Tuning a minibinder against a Bradyrhizobium DUF1642 domain-containing protein

The surface covered by the binder was mostly helical: a hydrophobic patch bordered by acidic side chains, with more helical surface from the target's C-terminal part beside it. It belonged to a DUF1642 domain-containing protein from Bradyrhizobium.

Target sequence, possibly one domain of the full protein: MPVTFKDILQAFEFADVSGGMGECHTFVCRQTGKIYYQFDDDSLQDLEEDELPDDIEDEAKYLRIPNSRDFDLGKPLVIAFVRELLPDDLDEVRYFFSKRGAYQKFKALLSRRRAIGAWHDYRNKATERALRDWCEVHSIEIVD

Starting minibinder, 64 residues: QPLSRRAFFYLTKKEIREEAEKLISNSDDDLSELKKEMEKATTKRDALFVLIRISKYIPLDPDQ

In silico complex, binder last:
């Protein structure tokens, strides 16, 4: 069964909301490409069409989809972006991450530099690259 | 007070659309493409996916 990139991205985003701790874990079946959503809270069942396999914990059959922390898509990506596209601001951005509210301060800087769109494009491309590489490493066929 | 992204899972489909409109109207960014995607979303899960993507234009965590 083919899996689309949109399906993989959706599963990633749901699991990433918790940062790997909490409400949603997502898995892809190695053999079929079918994606399963595991919610810690049973009240969220209407978000999942299929019952989880009894053997969902079998890592030979099912791969847990990594989160953004696993792919270094948080602070490391911000630093990479600033180094590449806003190099004169790099020291200031490093200082943000020594304080509370780093991402709010980063967004304010992006606004002053008219770089909000550039950042989101950069992060979206990095996320897509990470997910496609992960699928390739694990022999998960993506159809677009 | 903006809702956390974890709270989004507990919204109804109607509330998901309302929260998306609120975030779009309060954003300095042009989110018109994501607004169109929300209008096309037919399931709660698809609508929630769009809301999560919209929320990424808001500061994630001031404490990081």
């Amino acid at each position: 069964m083919p899996v689309t990139f949109k399906d993989i991205l959706q599963a990633f985003e749901f699991a990433d909301v918790s940062g790997g701790m909490g409400e949603c874990h997502t898995f892809v079946c190695r053999q079929t490409g079918k994606i399963y959503y595991q919610f810690d809270d049973d009240s969220l069942q209407d978000l999942e069409e299929d019952e989880l396999p009894d053997d969902i914990e079998d890592e030979a059959k099912y791969l847990r989809i990594p989160n953004s922390r696993d792919f270094d898509l948080g602070k490391p990506l911000v630093i990479a972006f600033v180094r590449e596209l806003l190099p004169d601001d790099l020291d200031e951005v490093r200082y943000f991450f020594s304080k509370r509210g780093a991402y709010q301060k980063f967004k304010a800087l992006l606004s002053r530099r008219r770089a909000i769109g550039a950042w989101h494009d950069y992060r979206n491309k990095a996320t897509e690259r990470a997910l496609r590489d992960w699928c390739e490493v694990h022999s998960i066929e993506i159809v677009d | 007070q903006p809702l956390s992204r974890r709270a989004f899972f507990y919204l109804t489909k109607k509330e998901i659309r309302e929260e998306a409109e609120k975030l779009i109207s309060n954003s300095d960014d042009d989110l018109s493409e994501l607004k169109k995607e929300m209008e096309k979303a037919t399931t709660k899960r698809d609508a929630l996916f769009v809301l999560i993507r919209i929320s990424k234009y808001i500061p994630l965590d001031p404490d990081q």

All structures and outcomes here were computed predictions, and none was tested in the lab.

In the starting model, the binder's first helix laid Phe9 against target Phe14, Val17, Phe39, Leu44 and Leu47, while binder Arg6 and Tyr10 met the acidic border. Its fourth helix brought Arg45, Leu48, Phe49 and Ile52 around target Phe14. Each candidate was made from, and compared with, the best design up to that point, called the reference.

1. With p.Ile58Glu/p.Asp61Phe, the design ranked about the same as the start. Binder position 58 only grazed target Lys107 with either side chain. The new Phe61 reached target Val17, where aspartate had made no lasting contact, and the first helix gained some packing. However, binder Lys44 lost its salt bridge to target Asp46, and binder Arg45 left target Phe14 and Tyr37. Gains and losses may have cancelled, and the start remained the reference.

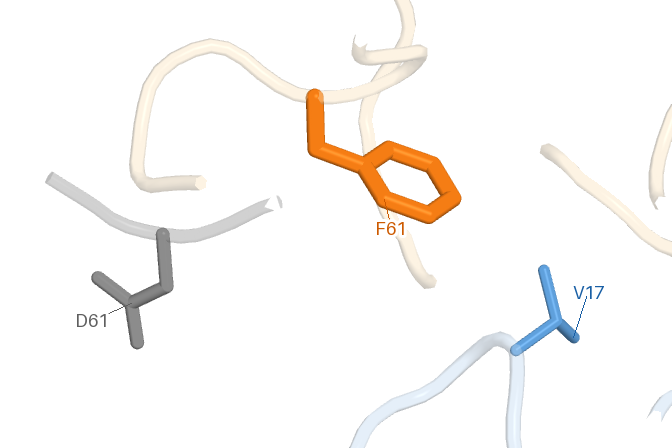
Binder p.Asp61Phe is shown near target Val17, with the old binder laid onto the new pose, the old side chain gray, the new one orange and the target blue. Each close-up shows one of several predicted models, with close polar atoms joined by dashes; a bond that most other predictions lack is treated as absent in the text.

2. Predicted affinity was far lower for p.Phe9Leu/p.Tyr57Asn/p.Asp63Glu. The binder could not be placed reliably, leaving only the old contacts as clues. Binder Phe9 had covered the hydrophobic patch and binder Tyr57 had rested on target His120, whereas binder Asp63 had no regular partner. Losing one or both rings was the likeliest cause.

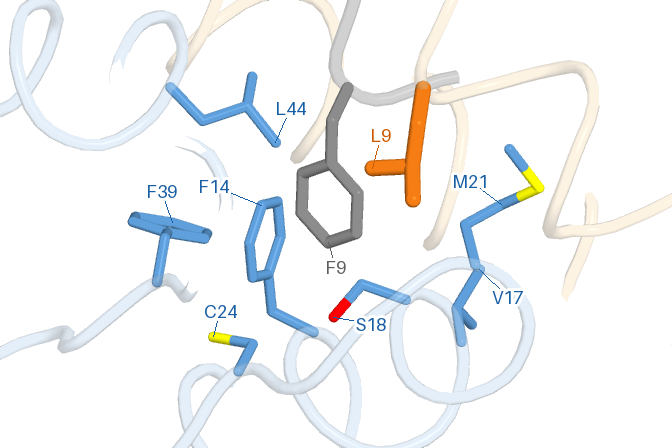
Binder p.Phe9Leu is shown among target Phe14, Val17, Phe39 and Leu44.

3. The pair p.Tyr10Ser/p.Arg45Lys ranked much worse, and its bound position was uncertain. In the reference, binder Tyr10 had hydrogen-bonded to target Asp41 and lain against target Leu44, a reach that serine probably could not match. Binder Arg45 had hydrogen-bonded to target Gln10 and the backbone of target Leu47, an arrangement suited to its broad guanidinium group. Either mutation could have contributed.

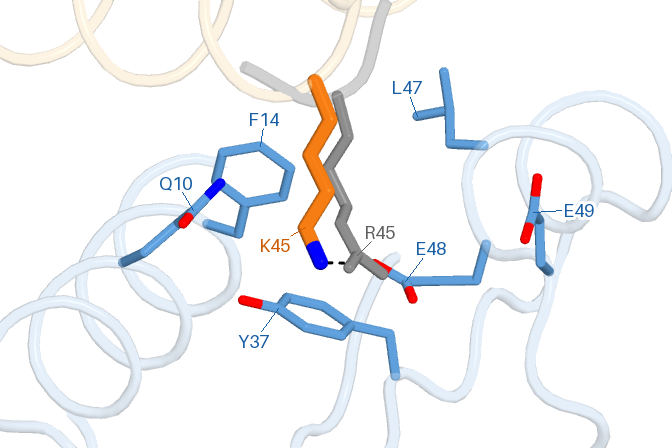
Target Gln10, Phe14, Tyr37 and Leu47 surround binder p.Arg45Lys.

4. Computed binding went down sharply with p.Arg6Tyr/p.Tyr10Gln/p.Asp63Asn. No dependable complex emerged. The mutations removed both the charge that had paired with target Glu23 and the ring that had covered target Asp41 and Leu44. This was another steep drop involving binder Tyr10, which suggested that a polar group alone could not replace it, although the accompanying mutations left that open.

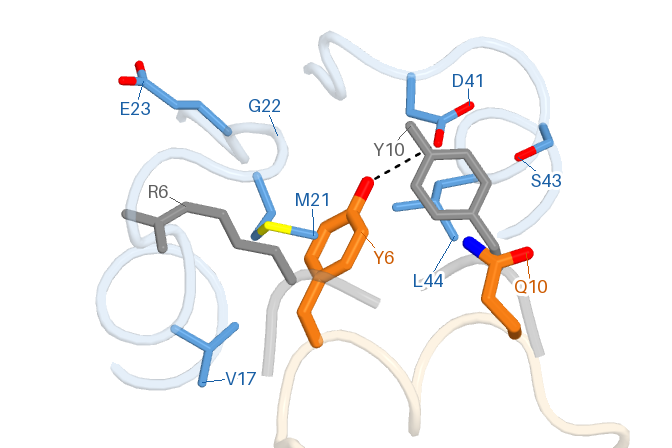
Binder p.Arg6Tyr/p.Tyr10Gln appears with target Glu23, Asp41 and Leu44.

5. The mutations p.Arg5Leu/p.Tyr10Arg were predicted to weaken binding greatly. In a shifted pose, binder Leu5 lay against target Val17, Glu23 and Phe39, and binder Arg6 paired with target Asp41. Binder Arg10, though, found no lasting partner despite the acidic surroundings. Binder Phe9 also lost target Val17, and the fourth helix lost polar links to target Asp46 and Leu47. The new contacts apparently could not make up for these losses.

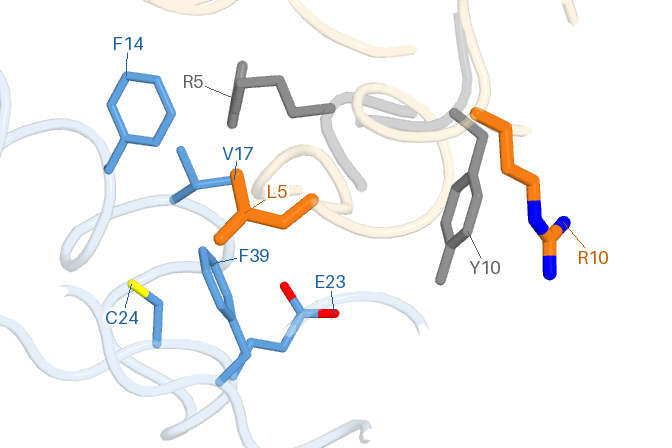
Binder p.Arg5Leu/p.Tyr10Arg is drawn with target Val17, Glu23 and Phe39, the old binder superimposed on the new pose.

6. Candidate p.Phe9Ser/p.Leu48Phe ranked far below the reference. Binder Phe9 and Leu48 had both touched target Phe14 and Leu47, but the variant's placement was too uncertain to read new contacts. A small polar serine would be expected to leave the patch exposed, and a ring added on the other helix offered no evident rescue.

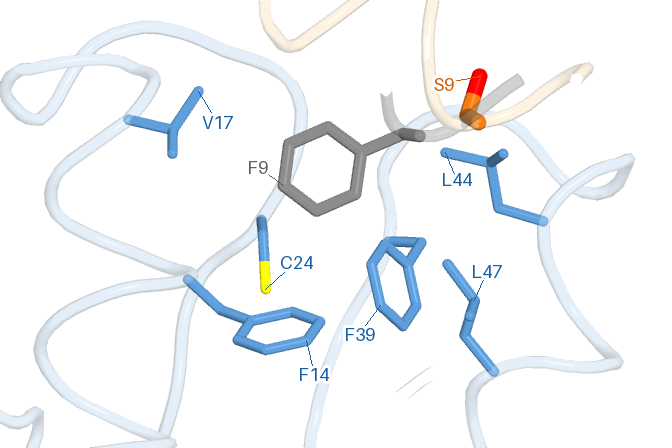
Binder p.Phe9Ser is shown by target Phe14, Val17, Phe39 and Leu44, with the variant laid onto the earlier pose.

7. Predicted affinity was higher with p.Arg6Lys/p.Asp29Val/p.Arg45Lys, which became the reference. Binder Val29 touched target Ile116 as aspartate had, plausibly a better match for that nonpolar side chain. Binder Lys45 stayed on target Phe14 and Tyr37 and exchanged arginine's hydrogen bonds for a salt bridge to target Glu48. Meanwhile, the salt bridges from binder positions 6 and 44 to target Glu23 and Asp46 disappeared, so neither seemed essential. The gain could not be assigned to any one mutation.

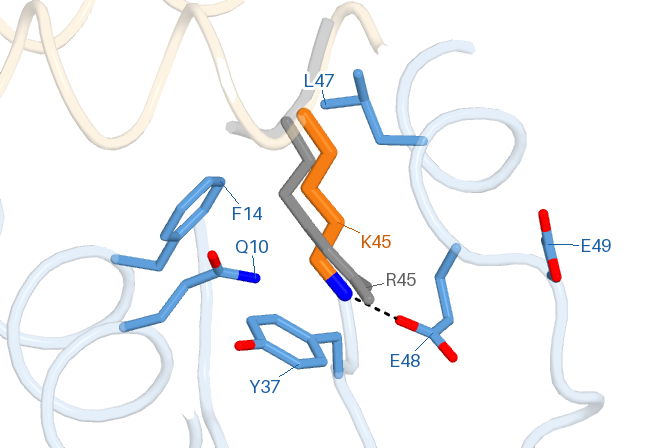
Binder p.Arg45Lys is seen beside target Phe14, Tyr37 and Glu48.

8. For p.Arg5Ile/p.Asp63Phe, computed binding fell a long way. Binder Ile5 settled against target Val17, which arginine had only brushed, and binder position 63 still had no consistent partner. Elsewhere, binder Lys6 gained a hydrogen bond to the backbone of target Gly19, while binder Val29 came off target Ile116. These modest changes did not explain so large a drop.

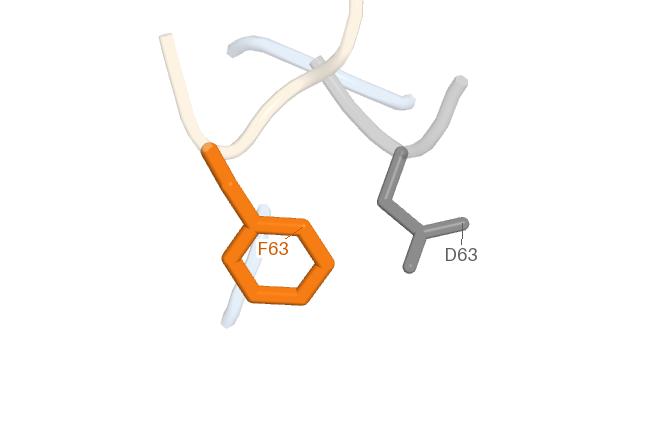
Binder p.Asp63Phe is shown with the old binder laid onto the new pose and no target residue near enough to draw.

9. Combining p.Phe9Leu/p.Leu48Ser gave a much worse ranking. There was no trustworthy pose to inspect, but both original side chains had leaned on target Phe14, so the mutations probably stripped away much of its cover. Leucine kept binder position 9 hydrophobic but lacked the broad, flat face of phenylalanine.

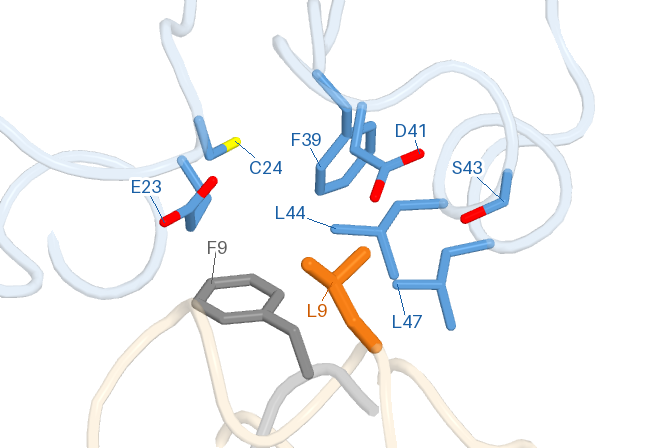
Binder p.Phe9Leu appears near target Phe39, Leu44 and Leu47, with the variant superimposed on the earlier pose.

10. The candidate carrying p.Asp28Glu/p.Lys56Phe ranked worse. Binder Lys56 had formed salt bridges with target Glu13 and Asp16, while sitting close to the like charge of target Arg123. Phenylalanine removed that repulsion and packed against target Val17 and His120, but gave up the charge pairing. Since binder position 28 stayed at the fringe of the interface, the lost salt bridges were the more plausible cause.

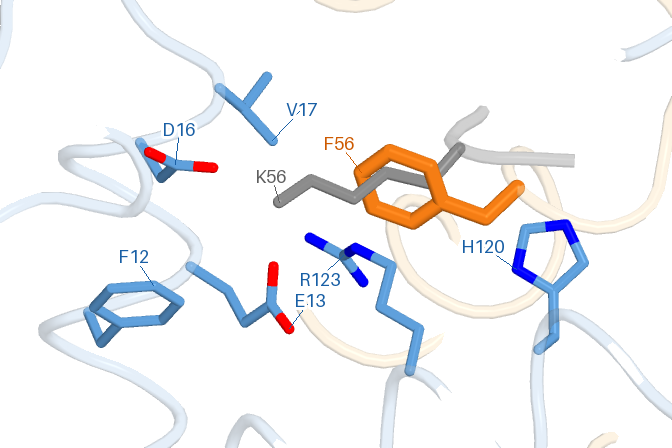
Target Glu13, Asp16, Val17, His120 and Arg123 frame binder p.Lys56Phe.

11. With p.Phe9Thr/p.Ile52Tyr, predicted affinity dropped steeply, and the binding geometry was unresolved. Binder Phe9 and Ile52 had both contacted target Phe14. Threonine was probably too small to cover the patch, and tyrosine may have been too bulky for the space that isoleucine had filled.

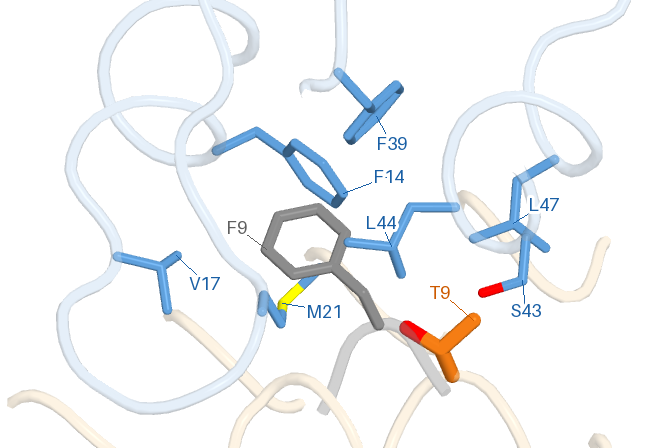
Binder p.Phe9Thr is drawn with target Phe14, Val17, Phe39 and Leu44.

12. The mutations p.Lys45Arg/p.Pro59Phe were predicted to strengthen binding greatly, and both were carried into the new reference. Binder Arg45 kept lysine's contacts with target Phe14, Tyr37 and Glu48, and added packing on target Gln10 and a hydrogen bond to the backbone of target Leu47. Guanidinium can serve a carboxylate and a backbone carbonyl at once, which may have suited this site. Binder Asp46 also gained a hydrogen bond to target Gln10, and binder Lys56 a backbone hydrogen bond to target Arg123. Binder Phe59 had no stable contact, whereas proline had touched target Lys107, but removing proline may have let the neighbouring loop settle differently. The two effects were not separated.

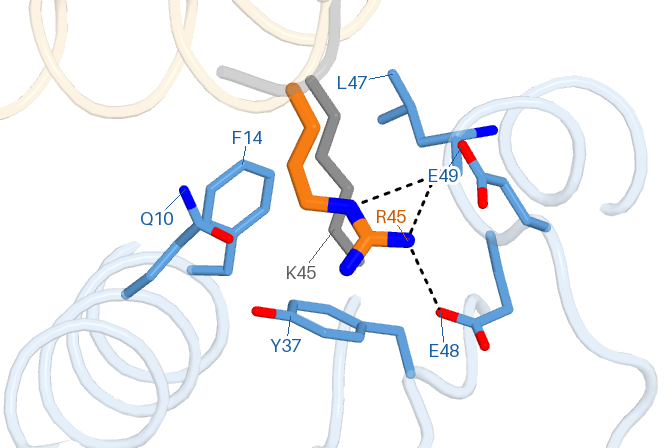
Binder p.Lys45Arg is shown with target Gln10, Phe14, Tyr37, Leu47 and Glu48.

13. Candidate p.Phe9Tyr/p.Asp61Leu ranked far worse and could not be positioned with confidence. Tyrosine kept the ring at binder position 9, but may have pushed a hydroxyl into the nonpolar patch without a hydrogen-bond partner. Binder Asp61 had been lying against target Tyr103, so its replacement could also have mattered.

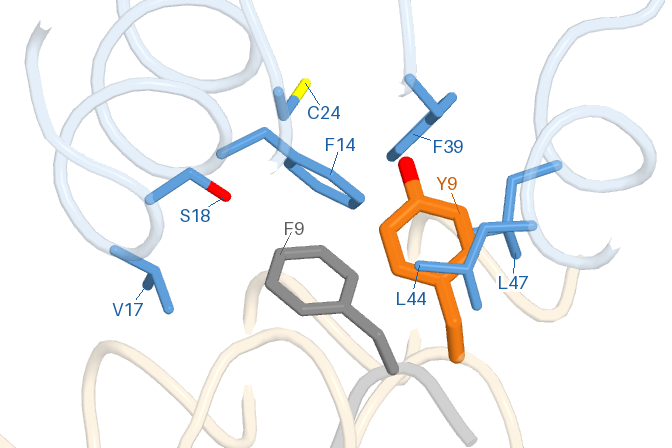
Binder p.Phe9Tyr sits among target Phe14, Val17, Phe39 and Leu44, with the variant laid onto the earlier pose.

14. Computed binding went down heavily with p.Lys6Arg/p.Leu60Gly/p.Pro62Asp. In the reference, binder Leu60 had nestled among target Tyr103, Phe106, Lys107 and Trp119, whereas glycine merely skimmed Tyr103. Binder Asp61 left target Tyr103 for a salt bridge with target Arg123. Binder position 6 stayed peripheral and position 62 kept its packing, so emptying this largely aromatic pocket, perhaps with a loosening of the loop, was the simplest explanation.

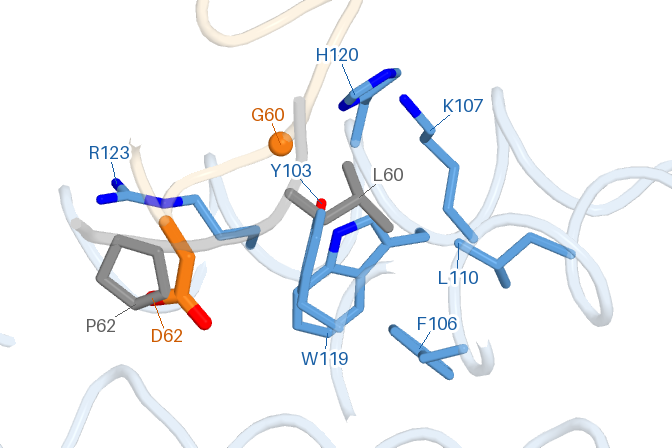
Binder p.Leu60Gly/p.Pro62Asp appears beside target Tyr103, Phe106, Lys107 and Trp119.

15. The pair p.Phe49Tyr/p.Asp61Pro had much lower predicted affinity. Binder Tyr49 kept target Gln10 and Glu13 but traded target Leu9 for Phe14. Binder Pro61 lost aspartate's contact with target Tyr103, and binder Leu60 came away from target Tyr103 and Phe106, although binder Lys6 and Phe59 gained contacts. Proline may have bent the loop away from the pocket, but a cost from the new hydroxyl could not be excluded.

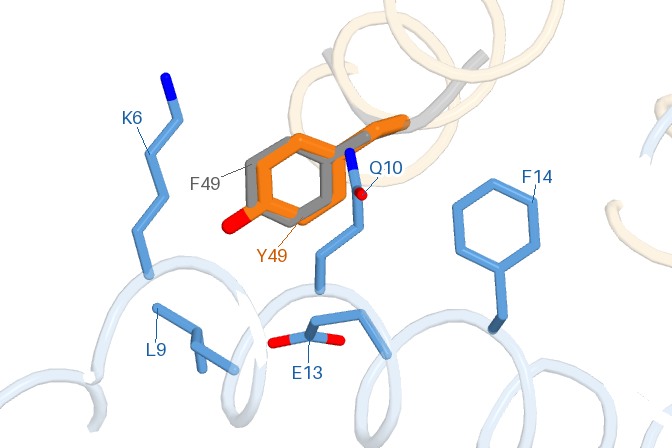
Target Leu9, Gln10, Glu13 and Phe14 are drawn around binder p.Phe49Tyr.

16. After p.Lys6Ser/p.Thr12Ser/p.Pro62Asp, computed binding was essentially unchanged, and the reference was kept. Binder position 6 remained marginal, position 12 stayed off the target, and Asp62 touched target Tyr103 as proline had. This made Asp62 a less likely sole culprit in candidate 14. The pose did shift, and binder Leu60 lost target Tyr103 and Phe106. New packing by binder Phe9 on target Gly22 and Cys24, and by binder Phe59 on target Lys107, may have compensated.

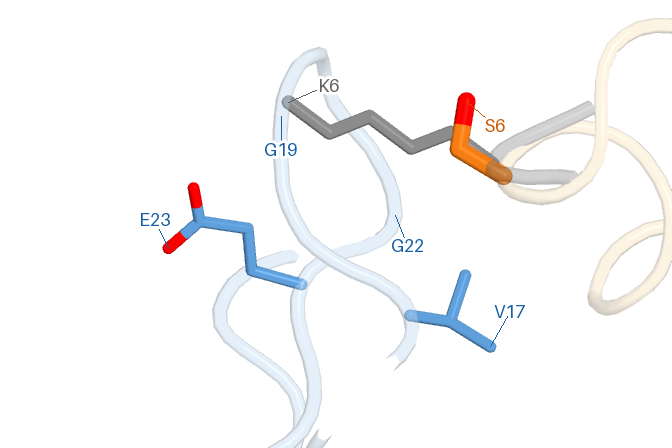
Binder p.Lys6Ser is shown near target Val17, Gly19, Gly22 and Glu23.

17. The combination p.Lys44Leu/p.Arg45Lys/p.Ile52Val ranked much worse. Binder Leu44 still touched target Leu47, and binder Val52 kept target Val17 while adding Phe14. Binder Lys45 retained the salt bridge to target Glu48 but lost target Gln10 and the backbone bond to Leu47. Hydrogen bonds from binder Asp46 to target Gln10 and from binder Tyr57 to target Asn124 also vanished. This partly mirrored candidate 12 and suggested that arginine supported a wider polar network, although lysine had been compatible with the gain in candidate 7.

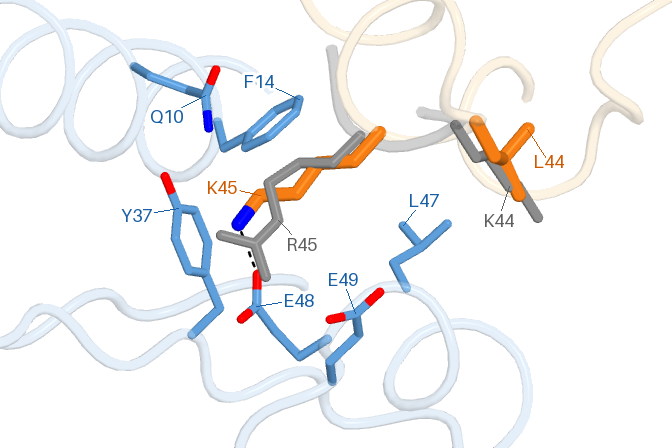
Binder p.Lys44Leu/p.Arg45Lys is seen with target Gln10, Phe14, Tyr37, Leu47 and Glu48.

The best design overall was candidate 12, which ranked far better than the start and had a confidently predicted interface. Because position 45 had returned to arginine, its net mutations were p.Arg6Lys/p.Asp29Val/p.Pro59Phe.

Final sequence: QPLSRKAFFYLTKKEIREEAEKLISNSDVDLSELKKEMEKATTKRDALFVLIRISKYIFLDPDQ

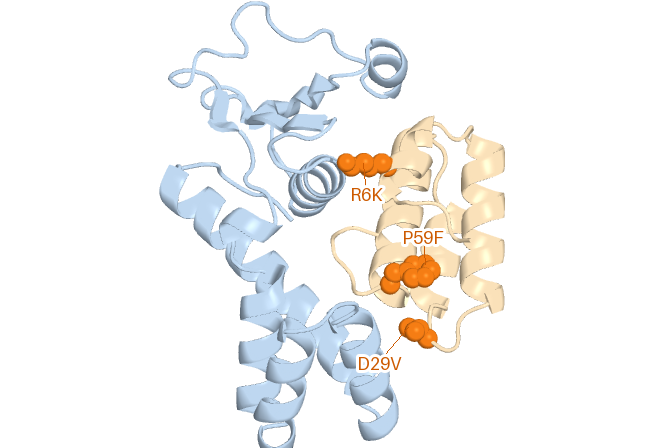
The whole final complex is shown with the target pale blue, the binder pale orange and the side chains that differ from the start as orange spheres.

For this target, the predictions favored close hydrophobic cover of the patch around Phe14 and Val17, supplied by binder Phe9 with the aliphatic Leu48 and Ile52, and flanked by binder Phe49. At the polar border, they favored side chains that could both pack and make polar bonds: binder Tyr10 at target Asp41, binder Arg45 among target Gln10, Leu47 and Glu48, and binder Lys56 at target Glu13 and Asp16. On the target's C-terminal helices, the best model used nonpolar binder residues, with Leu60 in the aromatic pocket and Val29 against target Ile116.

The changes to avoid, judging by the predictions, were replacing binder Phe9 or Tyr10, removing the charge at 56 and cutting Leu60 down to glycine. Every candidate that did so ranked worse, although each also carried other mutations. Binder positions 6, 12 and 62 appeared more forgiving, and extra hydrophobic contact with target Val17 was not enough by itself to raise predicted affinity.